The binder covers a patch of a Rathayibacter DUF11 domain-containing protein made of strands and loops, where hydrophobic side chains lie among charged ones. It is a 63-residue minibinder with four strands and a helix. Every structure here is computed, and every effect on binding is a prediction rather than a measurement.

The target sequence: MTHDHTGPTKDIVLGDGWSIEDNSAANPGRRTLVSAAIWTVPAVGVAIATPAAAASGSGAAANAQPARADLRITYVAWNAQGGQQDVPADGTFHADNGLFVHAKVINDGPDTITGVRASLTLPHYSIQMNSARPHFPVSGNGWDYVIDYLDTGDNRRWVFVFQNASQKLAPGQTAEIVINFWTIPDAGRTEDGIKPFVLFGPTNAEDTNSGNNGKLTDNSFNVHT

The starting binder: SDDDDKVVLILKNDKGKRVTVTIRPEGDDLRVRLKKKYGSIDILVGRSREAVERVLQNIEALV

In silico complex, binder last:
């Protein structure tokens, strides 16, 4: 018996108390896809599994019919916190500049929902949430910070999550979020072509269309510090 | 369609809470969806096992 090879091929790391539901007999793609090349660029996912159909047959849990809604992002843009006149002509921000992202979502229905989450992904390399600016990034009625964390791998992403638990959206109604952020202090960093990415999801309903709930800003900006 | 490129995992915790995780390519990134009986959140991360693991390590706060 060779001394183990389990380290490099071990199961994916999960939060404490969480495990992958064991449907290995009905979900042969589960292990392959968890350890497969989906992490690589480009991800031509030839190891695509459809385990939900086979696995869910035995694990069907909820009989309750949740509200159903299609949350569609209708607008996402960035700007300087001081407004358009503070945007450099070449789109290059420098150390300690303030920016924001503004995004809007509509409920296409069919059901009314209460509660919306938003996630924002930014590069972590050139961006900060400065604690010296205690109007922490979310402004707008009812939005609360949930969590943020850094992706420290080669991707260099900073993920932020916000929630508006009281936001009621009937079909055709919209919600908005404004998220402030700042470029880092002078550190000799260069990051070009930045487009913030915002995604919305319901906290208490089934999202019936995952293809339209997120968007990059149309325009990019640069950060040179 | 989206279904051709995705990985689906079903996770559970010791209290019986169940979350469906969908991971699929989105440009140079991965879109990770965490879906519970009611509610969902999508998060865009880079294409790495570490990035996906970081989402899943934070699953309790995210769901």
């Amino acid at each position: 018996m060779t001394h183990d090879h389990t380290g490099p091929t071990k199961d994916i790391v999960l939060g404490d108390g969480w495990s992958i539901e064991d449907n290995s007999a009905a979900n042969p793609g589960r292990r392959t896809l968890v350890s497969a090349a989906i992490w690589t660029v480009p991800a031509v996912g030839v190891a695509i599994a459809t385990p939900a159909a086979a696995a869910s047959g035995s694990g069907a849990a909820a009989n309750a019919q949740p509200a159903r809604a299609d949350l569609r992002i209708t607008y996402v843009a960035w700007n300087a916190q001081g407004g358009q006149q503070d945007v450099p002509a070449d789109g290059t921000f420098h150390a300690d500049n303030g920016l924001f992202v503004h995004a809007k979502v509509i409920n296409d229905g069919p059901d009314t929902i209460t509660g919306v989450r938003a996630s924002l992904t930014l590069p972590h390399y050139s961006i900060q949430m400065n604690s010296a600016r205690p109007h922490f990034p979310v402004s707008g009625n009812g939005w609360d910070y949930v969590i943020d964390y850094l992706d420290t791998g080669d991707n260099r992403r900073w993920v932020f999550v916000f929630q508006n638990a009281s936001q009621k959206l009937a079909p055709g109604q919209t919600a908005e979020i404004v998220i402030n952020f700042w470029t880092i202090p002078d550190a000799g960093r260069t990051e070009d072509g930045i487009k913030p990415f915002v995604l919305f999801g319901p906290t208490n309903a089934e999202d019936t269309n995952s293809g339209n709930n997120g968007k990059l800003t149309d325009n990019s900006f640069n950060v040179h510090t | 369609s989206d279904d051709d490129d995705k990985v689906v995992l079903i996770l559970k915790n010791d209290k019986g809470k169940r979350v469906t995780v969908t991971i699929r390519p989105e440009g140079d990134d991965l879109r990770v969806r965490l879906k519970k009986k009611y509610g969902s959140i999508d998060i865009l991360v880079g294409r790495s096992r570490e990035a996906v693991e970081r989402v899943l390590q934070n699953i309790e706060a995210l769901v």

Each mutant is made from the working design, the best binder so far, and compared with it. Substitutions are always in the binder, and residues are numbered along each chain.

## Binder positions 41 and 45

Does p.Ile41Arg with p.Val45Ile damage the interface? No, predicted binding holds, and the working design stays as it is. In the fourth strand, Ile41 rests against target Arg117, whereas Arg41 hydrogen-bonds to target Tyr149. Position 45 only grazes that tyrosine either way. The binder shifts, gaining a backbone hydrogen bond to target Leu150 but losing a salt bridge to target Arg157, so gains and losses may cancel.

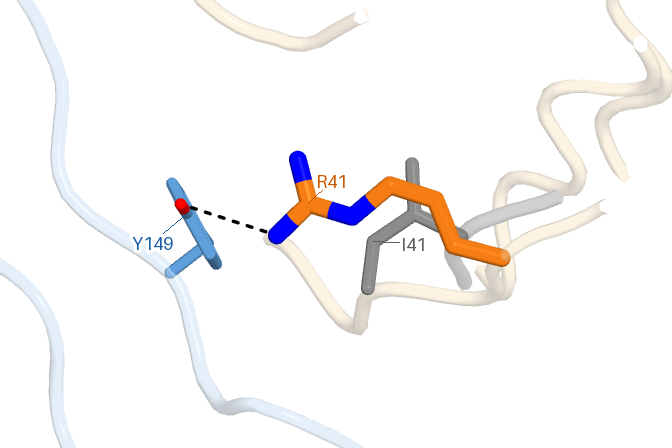
p.Ile41Arg near target Tyr149, with the old binder overlaid on the new placement, the old side chain gray, the new one orange and target residues blue. The close-ups each come from a single predicted structure, whose polar contacts are dashed; only those that persist from model to model count as bonds in the text.

## Binder position 30

Does p.Leu30Phe compromise binding? Yes, predicted binding is compromised. Leu30, in the third strand, nestles against target Ile38 and Trp39. The phenylalanine mutant cannot be placed with confidence, so its contacts offer no explanation.

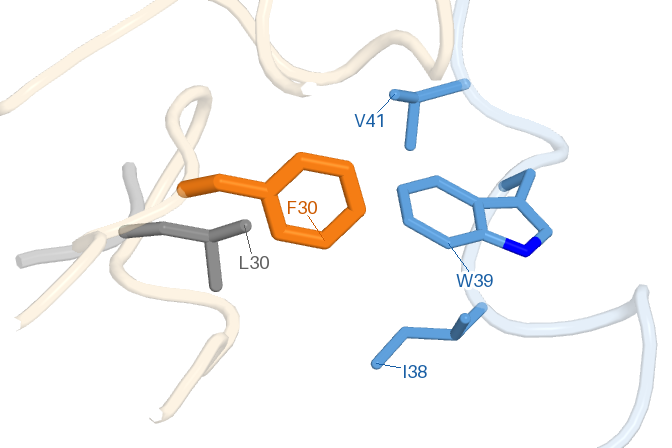
p.Leu30Phe beside target Ile38, Trp39 and Val41.

## Binder positions 30 and 41

What is the predicted consequence of p.Leu30Phe with p.Ile41Arg? Improvement. Phe30 lies against target Trp39, and Arg41 trades the contact with target Arg117 for a hydrogen bond to target Tyr149. The binder shifts, and its Asp42 gains backbone hydrogen bonds to target Thr152. Neither substitution helped in its earlier setting, so the benefit seems to depend on the combination. Both enter the working design.

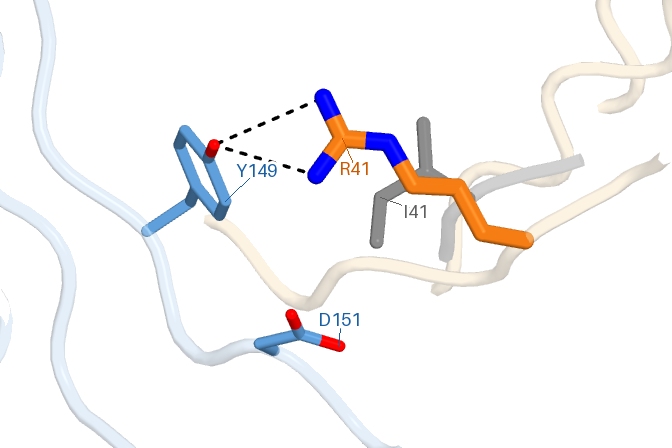
p.Ile41Arg near target Tyr149 and Asp151, with the old binder overlaid.

## Binder positions 7 and 23

Is the mutant with p.Val7Ala and p.Ile23Val a stronger or weaker binder than the working design? Weaker, by prediction. In the first strand, Val7 touches target Ser35 and Ile38, while Ala7 meets target Leu33 instead. In the second, Ile23 leans on target Trp39, while Val23 scarcely reaches target Ile38. Shortening both probably leaves this hydrophobic patch less well covered.

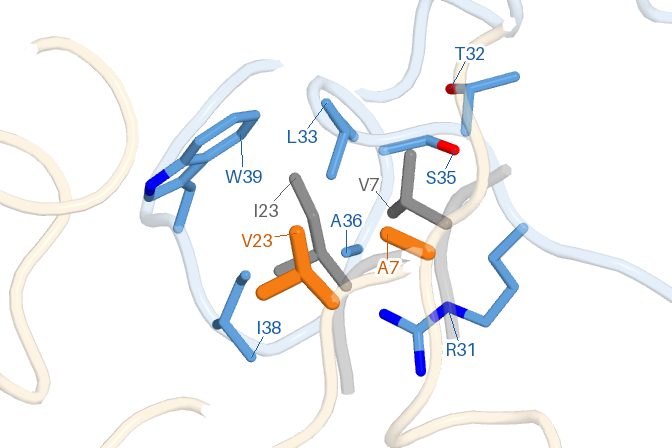
p.Val7Ala and p.Ile23Val near target Leu33, Ser35, Ile38 and Trp39.

## Binder positions 8 and 13

Would p.Val8Thr with p.Asn13Leu harm the interface? Yes, binding likely suffers. Val8 only brushes target Leu33, and Asn13 sits against target Trp18. Neither replacement keeps a steady contact, and the binder docks differently, so the loss cannot be assigned to either first-strand substitution.

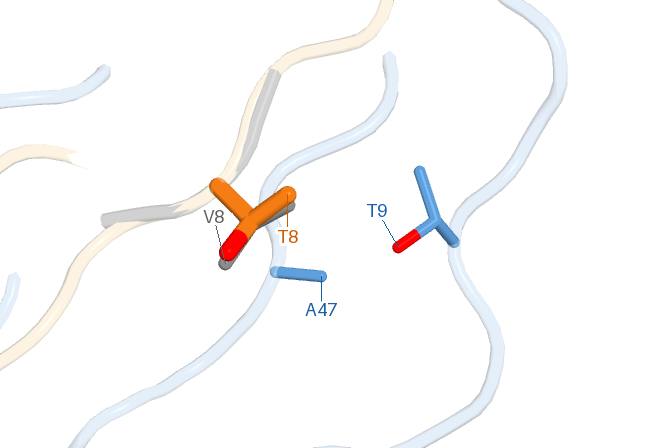
p.Val8Thr near target Thr9 and Ala47, with the old binder overlaid.

## Binder position 54

Is binding compromised by p.Arg54Lys? Yes, it is predicted to weaken. From the helix, Arg54 lies along target Tyr145 and Ile147 and hydrogen-bonds to the backbone of target Val146. Lys54 keeps only the Ile147 contact. Since the charge is unchanged, arginine's reach and broad, hydrogen-bonding tip seem to be what matter.

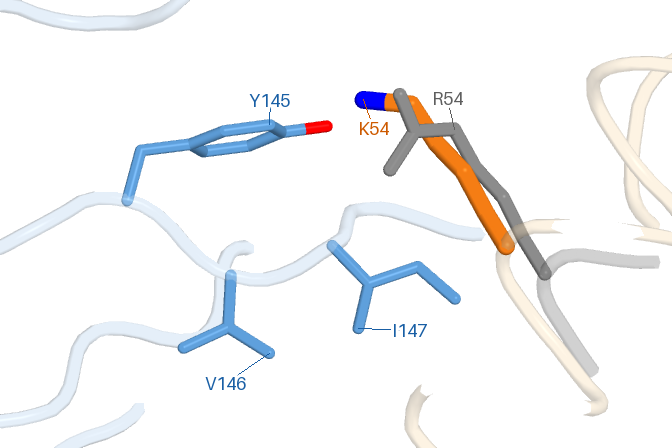
p.Arg54Lys beside target Tyr145, Val146 and Ile147.

## Binder position 61

What verdict describes the predicted effect of p.Ala61Ser? Decline. Ala61, near the helix's end, sits against target Arg117, which Ser61 hardly touches. Binder Arg41 also loses its hydrogen bond to target Tyr149. A hydroxyl may suit this spot less well than a nonpolar group, which can lie along an arginine's hydrocarbon stem.

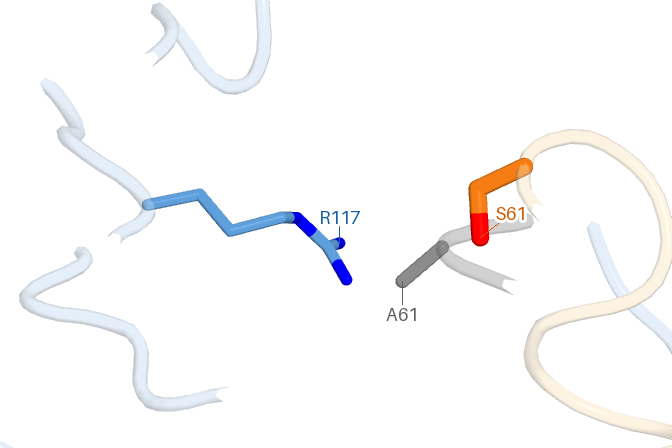
p.Ala61Ser beside target Arg117.

## Binder positions 47 and 49

Do p.Arg47Pro and p.Arg49Pro together make a stronger or weaker binder? A weaker one, the prediction says. Arg47, in a loop, skims target Thr40, and Pro47 has no lasting contact. In the helix, Arg49 hydrogen-bonds to the backbone of target Asp11, whereas Pro49 meets target Ala43 as the binder shifts. The lost bond or the stiffer backbone could be responsible.

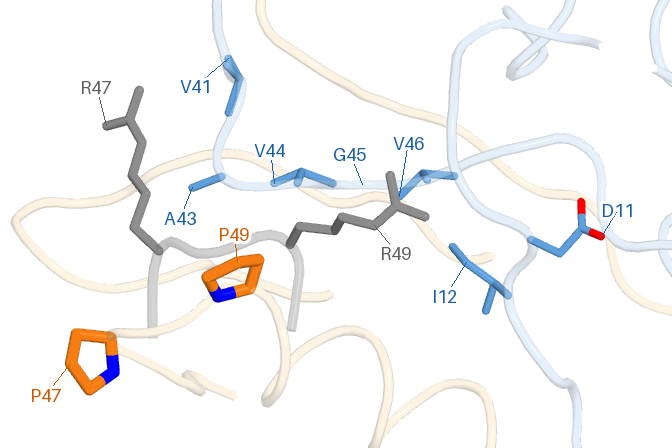
p.Arg47Pro and p.Arg49Pro near target Asp11, Ile12, Val41 and Ala43.

## Binder position 10

Does p.Ile10Asn damage the interface? No, it likely benefits binding, and it joins the working design. Asn10 keeps the first strand's backbone hydrogen bond to target Glu21 but gives up isoleucine's packing against that residue. Binder Arg49 gains contact with target Ile12. A polar amide may be a better neighbor for glutamate, though no new bond at position 10 explains the gain.

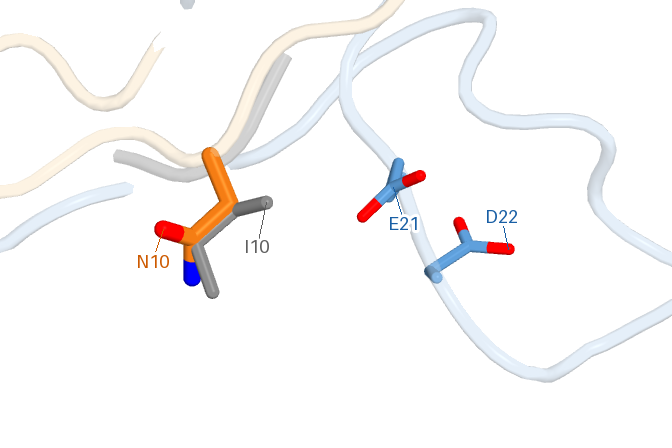
p.Ile10Asn beside target Glu21 and Asp22.

## Binder positions 11 and 12

Do p.Leu11Trp and p.Lys12Gln compromise binding? Yes, predicted binding falls sharply. Leu11 fits among target Leu14, Trp18 and Ile20, while Trp11 reaches only Trp18. The backbone pairing slips too: position 12 moves from target Ser19 to Gly17, and position 10 from target Glu21 to Ser19. The bulky ring may push the strand out of register, although it is not tested alone.

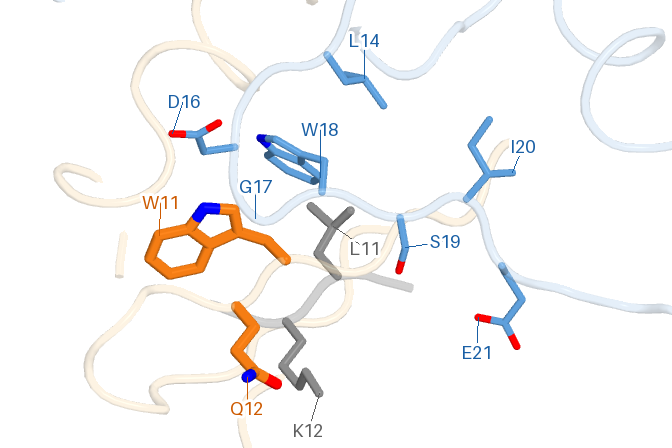
p.Leu11Trp and p.Lys12Gln near target Leu14, Gly17, Trp18, Ser19 and Ile20.

## Binder positions 11 and 12 again

How would you sum up the predicted effect of p.Leu11Ser with p.Lys12Asn? Decline, and a steep one. Leucine's hydrophobic contacts and position 12's backbone bond to target Ser19 vanish, with nothing steady in their place. The binder shifts and also loses its pairing with target Glu21. Both mutants of this pair suggest that the strand needs a well-fitted hydrophobic anchor.

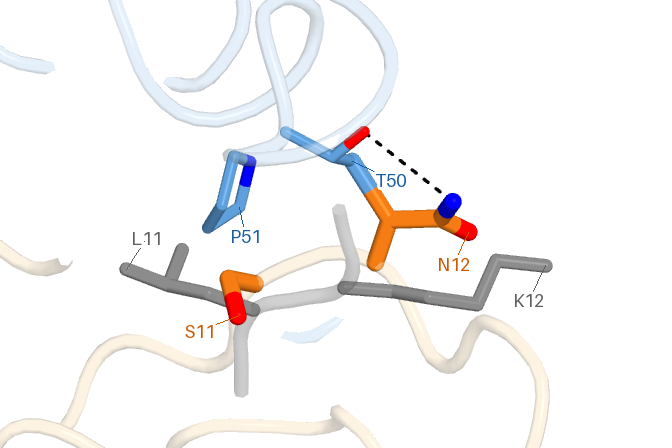
p.Leu11Ser and p.Lys12Asn near target Thr50 and Pro51, with the old binder overlaid.

## Binder positions 42 and 44

Is binding stronger or weaker with p.Asp42Pro and p.Leu44Trp? Far weaker, by prediction, and no reliable placement emerges. In the working design, Asp42 and Leu44 pair through their backbones with target Thr152 and Leu150. Proline has no backbone hydrogen to donate and tryptophan may crowd the site, so either could disrupt this pairing.

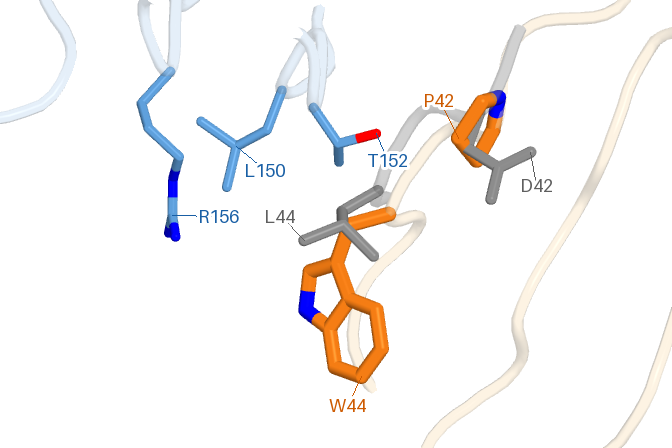
p.Asp42Pro and p.Leu44Trp near target Leu150, Thr152 and Arg156.

## Binder positions 9 and 49

Would p.Leu9Pro with p.Arg49Val hurt the interface? Yes, binding likely suffers greatly. Leu9 touches target Ile48, while Pro9 meets target Arg30. Position 49 leaves target Ile12 for target Val41 and Val46, and binder Leu56 loses target Leu14. Proline may distort the first strand, but this mutant cannot separate the two effects.

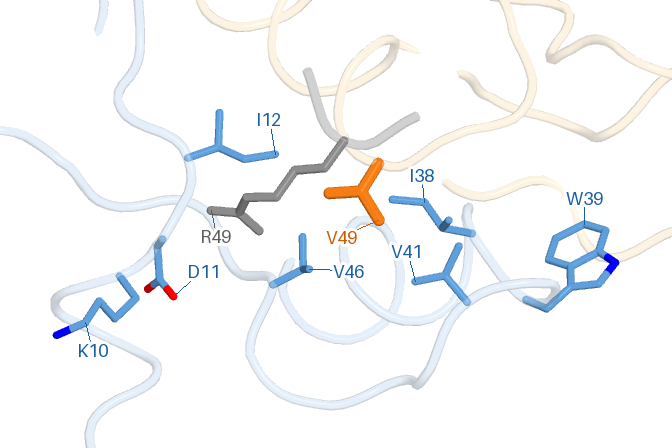
p.Arg49Val near target Ile12, Val41 and Val46.

## Binder positions 30 and 45

Is binding compromised by p.Phe30Lys with p.Val45Tyr? Yes, severely in the prediction, and the binder's position becomes uncertain. In the working design, Phe30 rests on target Ile38, and Val45 just brushes target Asp148 and Tyr149. A charge on the hydrophobic patch or a large ring in place of valine could be the cause.

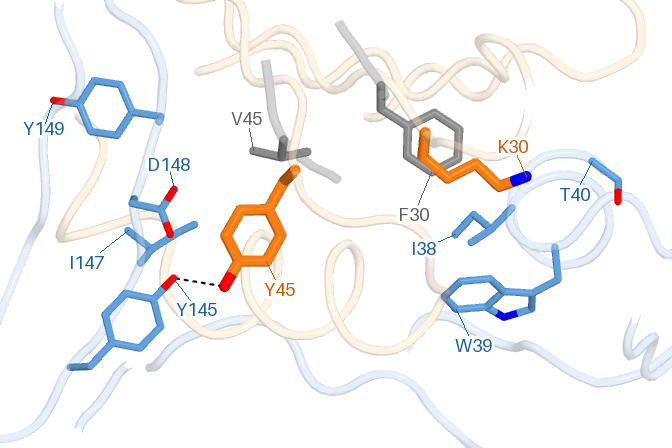
p.Phe30Lys and p.Val45Tyr near target Ile38, Trp39, Asp148 and Tyr149.

## Binder positions 17 and 61

What is predicted for p.Lys17Met with p.Ala61Ile? Improvement. Met17, in the second strand, lies against target Trp18 as lysine did, and Ile61 keeps alanine's contact with target Arg117. Binder Gln57 gains a hydrogen bond to the backbone of target Val13, while binder Arg41 loses its bond to target Tyr149. More nonpolar surface at either site may help, and both substitutions are carried forward.

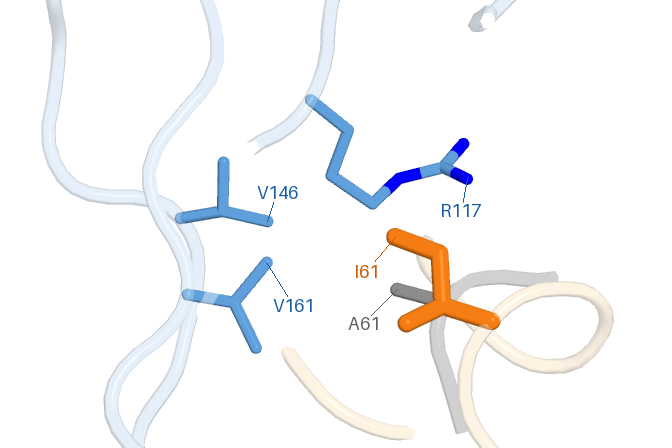
p.Ala61Ile near target Arg117, Val146 and Val161.

## Binder position 43

Does p.Ile43Arg make a stronger or weaker binder? Neither: it is predicted to be about on par, and is not kept. Arg43 preserves the fourth strand's contact with target Tyr149 and forms a salt bridge to target Asp151. Binder Arg41 loses its own bridge to that aspartate, so one arginine seems simply to take over from the other.

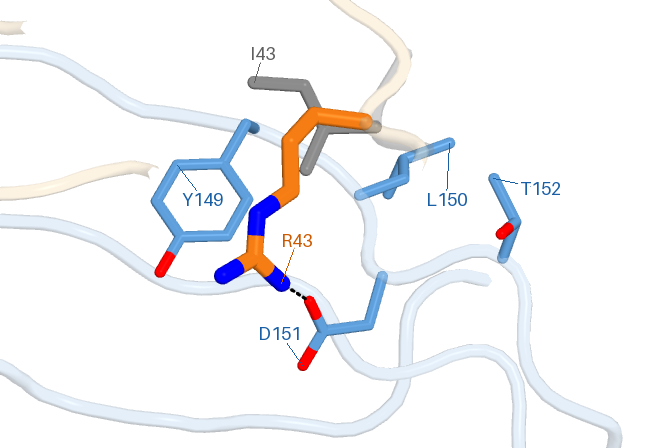
p.Ile43Arg beside target Tyr149 and Asp151.

## Binder positions 49 and 53

Does p.Arg49Val with p.Glu53Gln damage the interface? No, binding likely holds, and the working design is unchanged. Both helix positions still touch target Ile12. Val49 gives up arginine's hydrogen bond to the backbone of target Lys10 but reaches target Trp39, perhaps an even trade. This tolerance points toward Pro9 as the earlier problem, though the backgrounds differ.

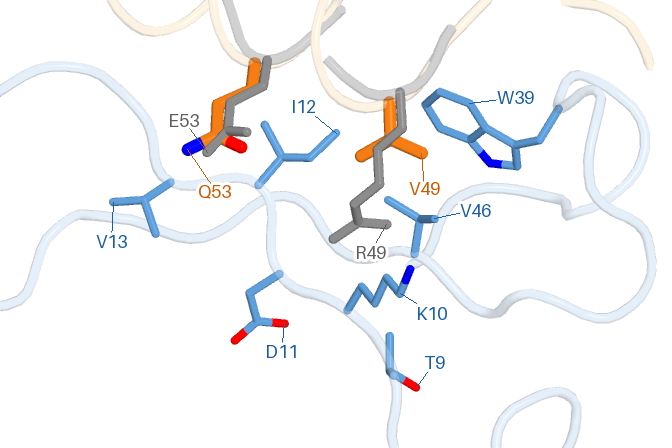
p.Arg49Val and p.Glu53Gln near target Lys10, Ile12 and Trp39.

## Binder positions 30 and 43

Do p.Phe30Ala and p.Ile43Gln compromise binding? Yes, the predicted loss is large. Phe30 covers target Ile38 and Trp39, whereas Ala30 barely reaches Ile38. Gln43 still lies against target Tyr149, as isoleucine does. The missing ring is the likelier cause, although neither substitution is tested alone.

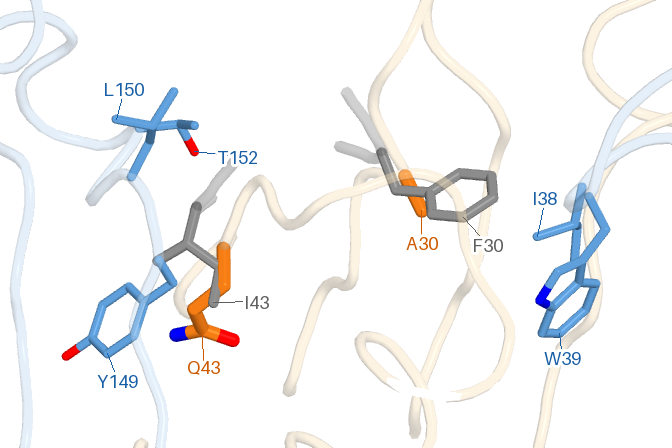
p.Phe30Ala and p.Ile43Gln near target Ile38, Trp39 and Tyr149.

## What this target wants

The best design overall carries p.Ile10Asn, p.Lys17Met, p.Leu30Phe, p.Ile41Arg and p.Ala61Ile. It is predicted to bind far better than the starting binder, with a confidently modelled interface.

Its sequence: SDDDDKVVLNLKNDKGMRVTVTIRPEGDDFRVRLKKKYGSRDILVGRSREAVERVLQNIEILV

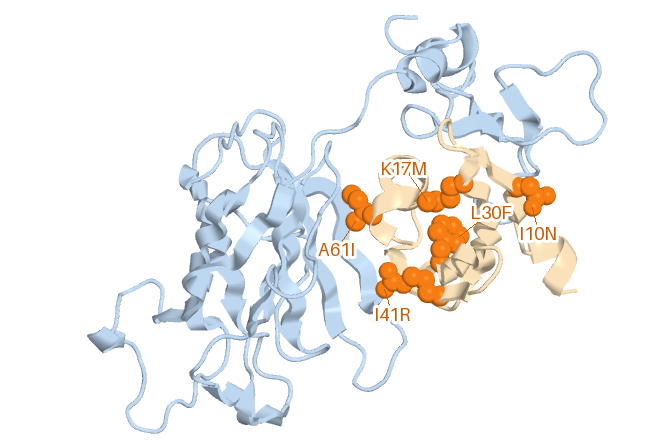
The whole final complex, with the target pale blue, the binder pale orange and the side chains that differ from the start shown as orange spheres.

The predictions favor a binder that makes backbone hydrogen bonds along two stretches of the target: binder positions 10, 12 and 14 with target Glu21, Ser19 and Gly17, and binder positions 42 and 44 with target Thr152 and Leu150.

Around these, they favor well-fitted hydrophobic side chains. Binder Leu11 sits among target Leu14, Trp18 and Ile20, with binder Met17 also on Trp18. Binder Val7, Ile23 and Phe30 cover the patch at target Ile38 and Trp39, the phenylalanine helping only alongside binder Arg41. A nonpolar residue at position 61 faces target Arg117.

Among polar residues, they favor asparagine at position 10 beside target Glu21, arginine at 54 reaching the backbone of target Val146, and an arginine in the fourth strand near target Asp151. Positions 43, 49 and 53 allow some variation.

The predictions argue against lysine at 54 and serine at 61. From paired substitutions, and so less certainly, they also argue against prolines in the contacting strands or at the helix's start, much larger or smaller residues at 11, and shrinking or charging the side chains over the hydrophobic patch.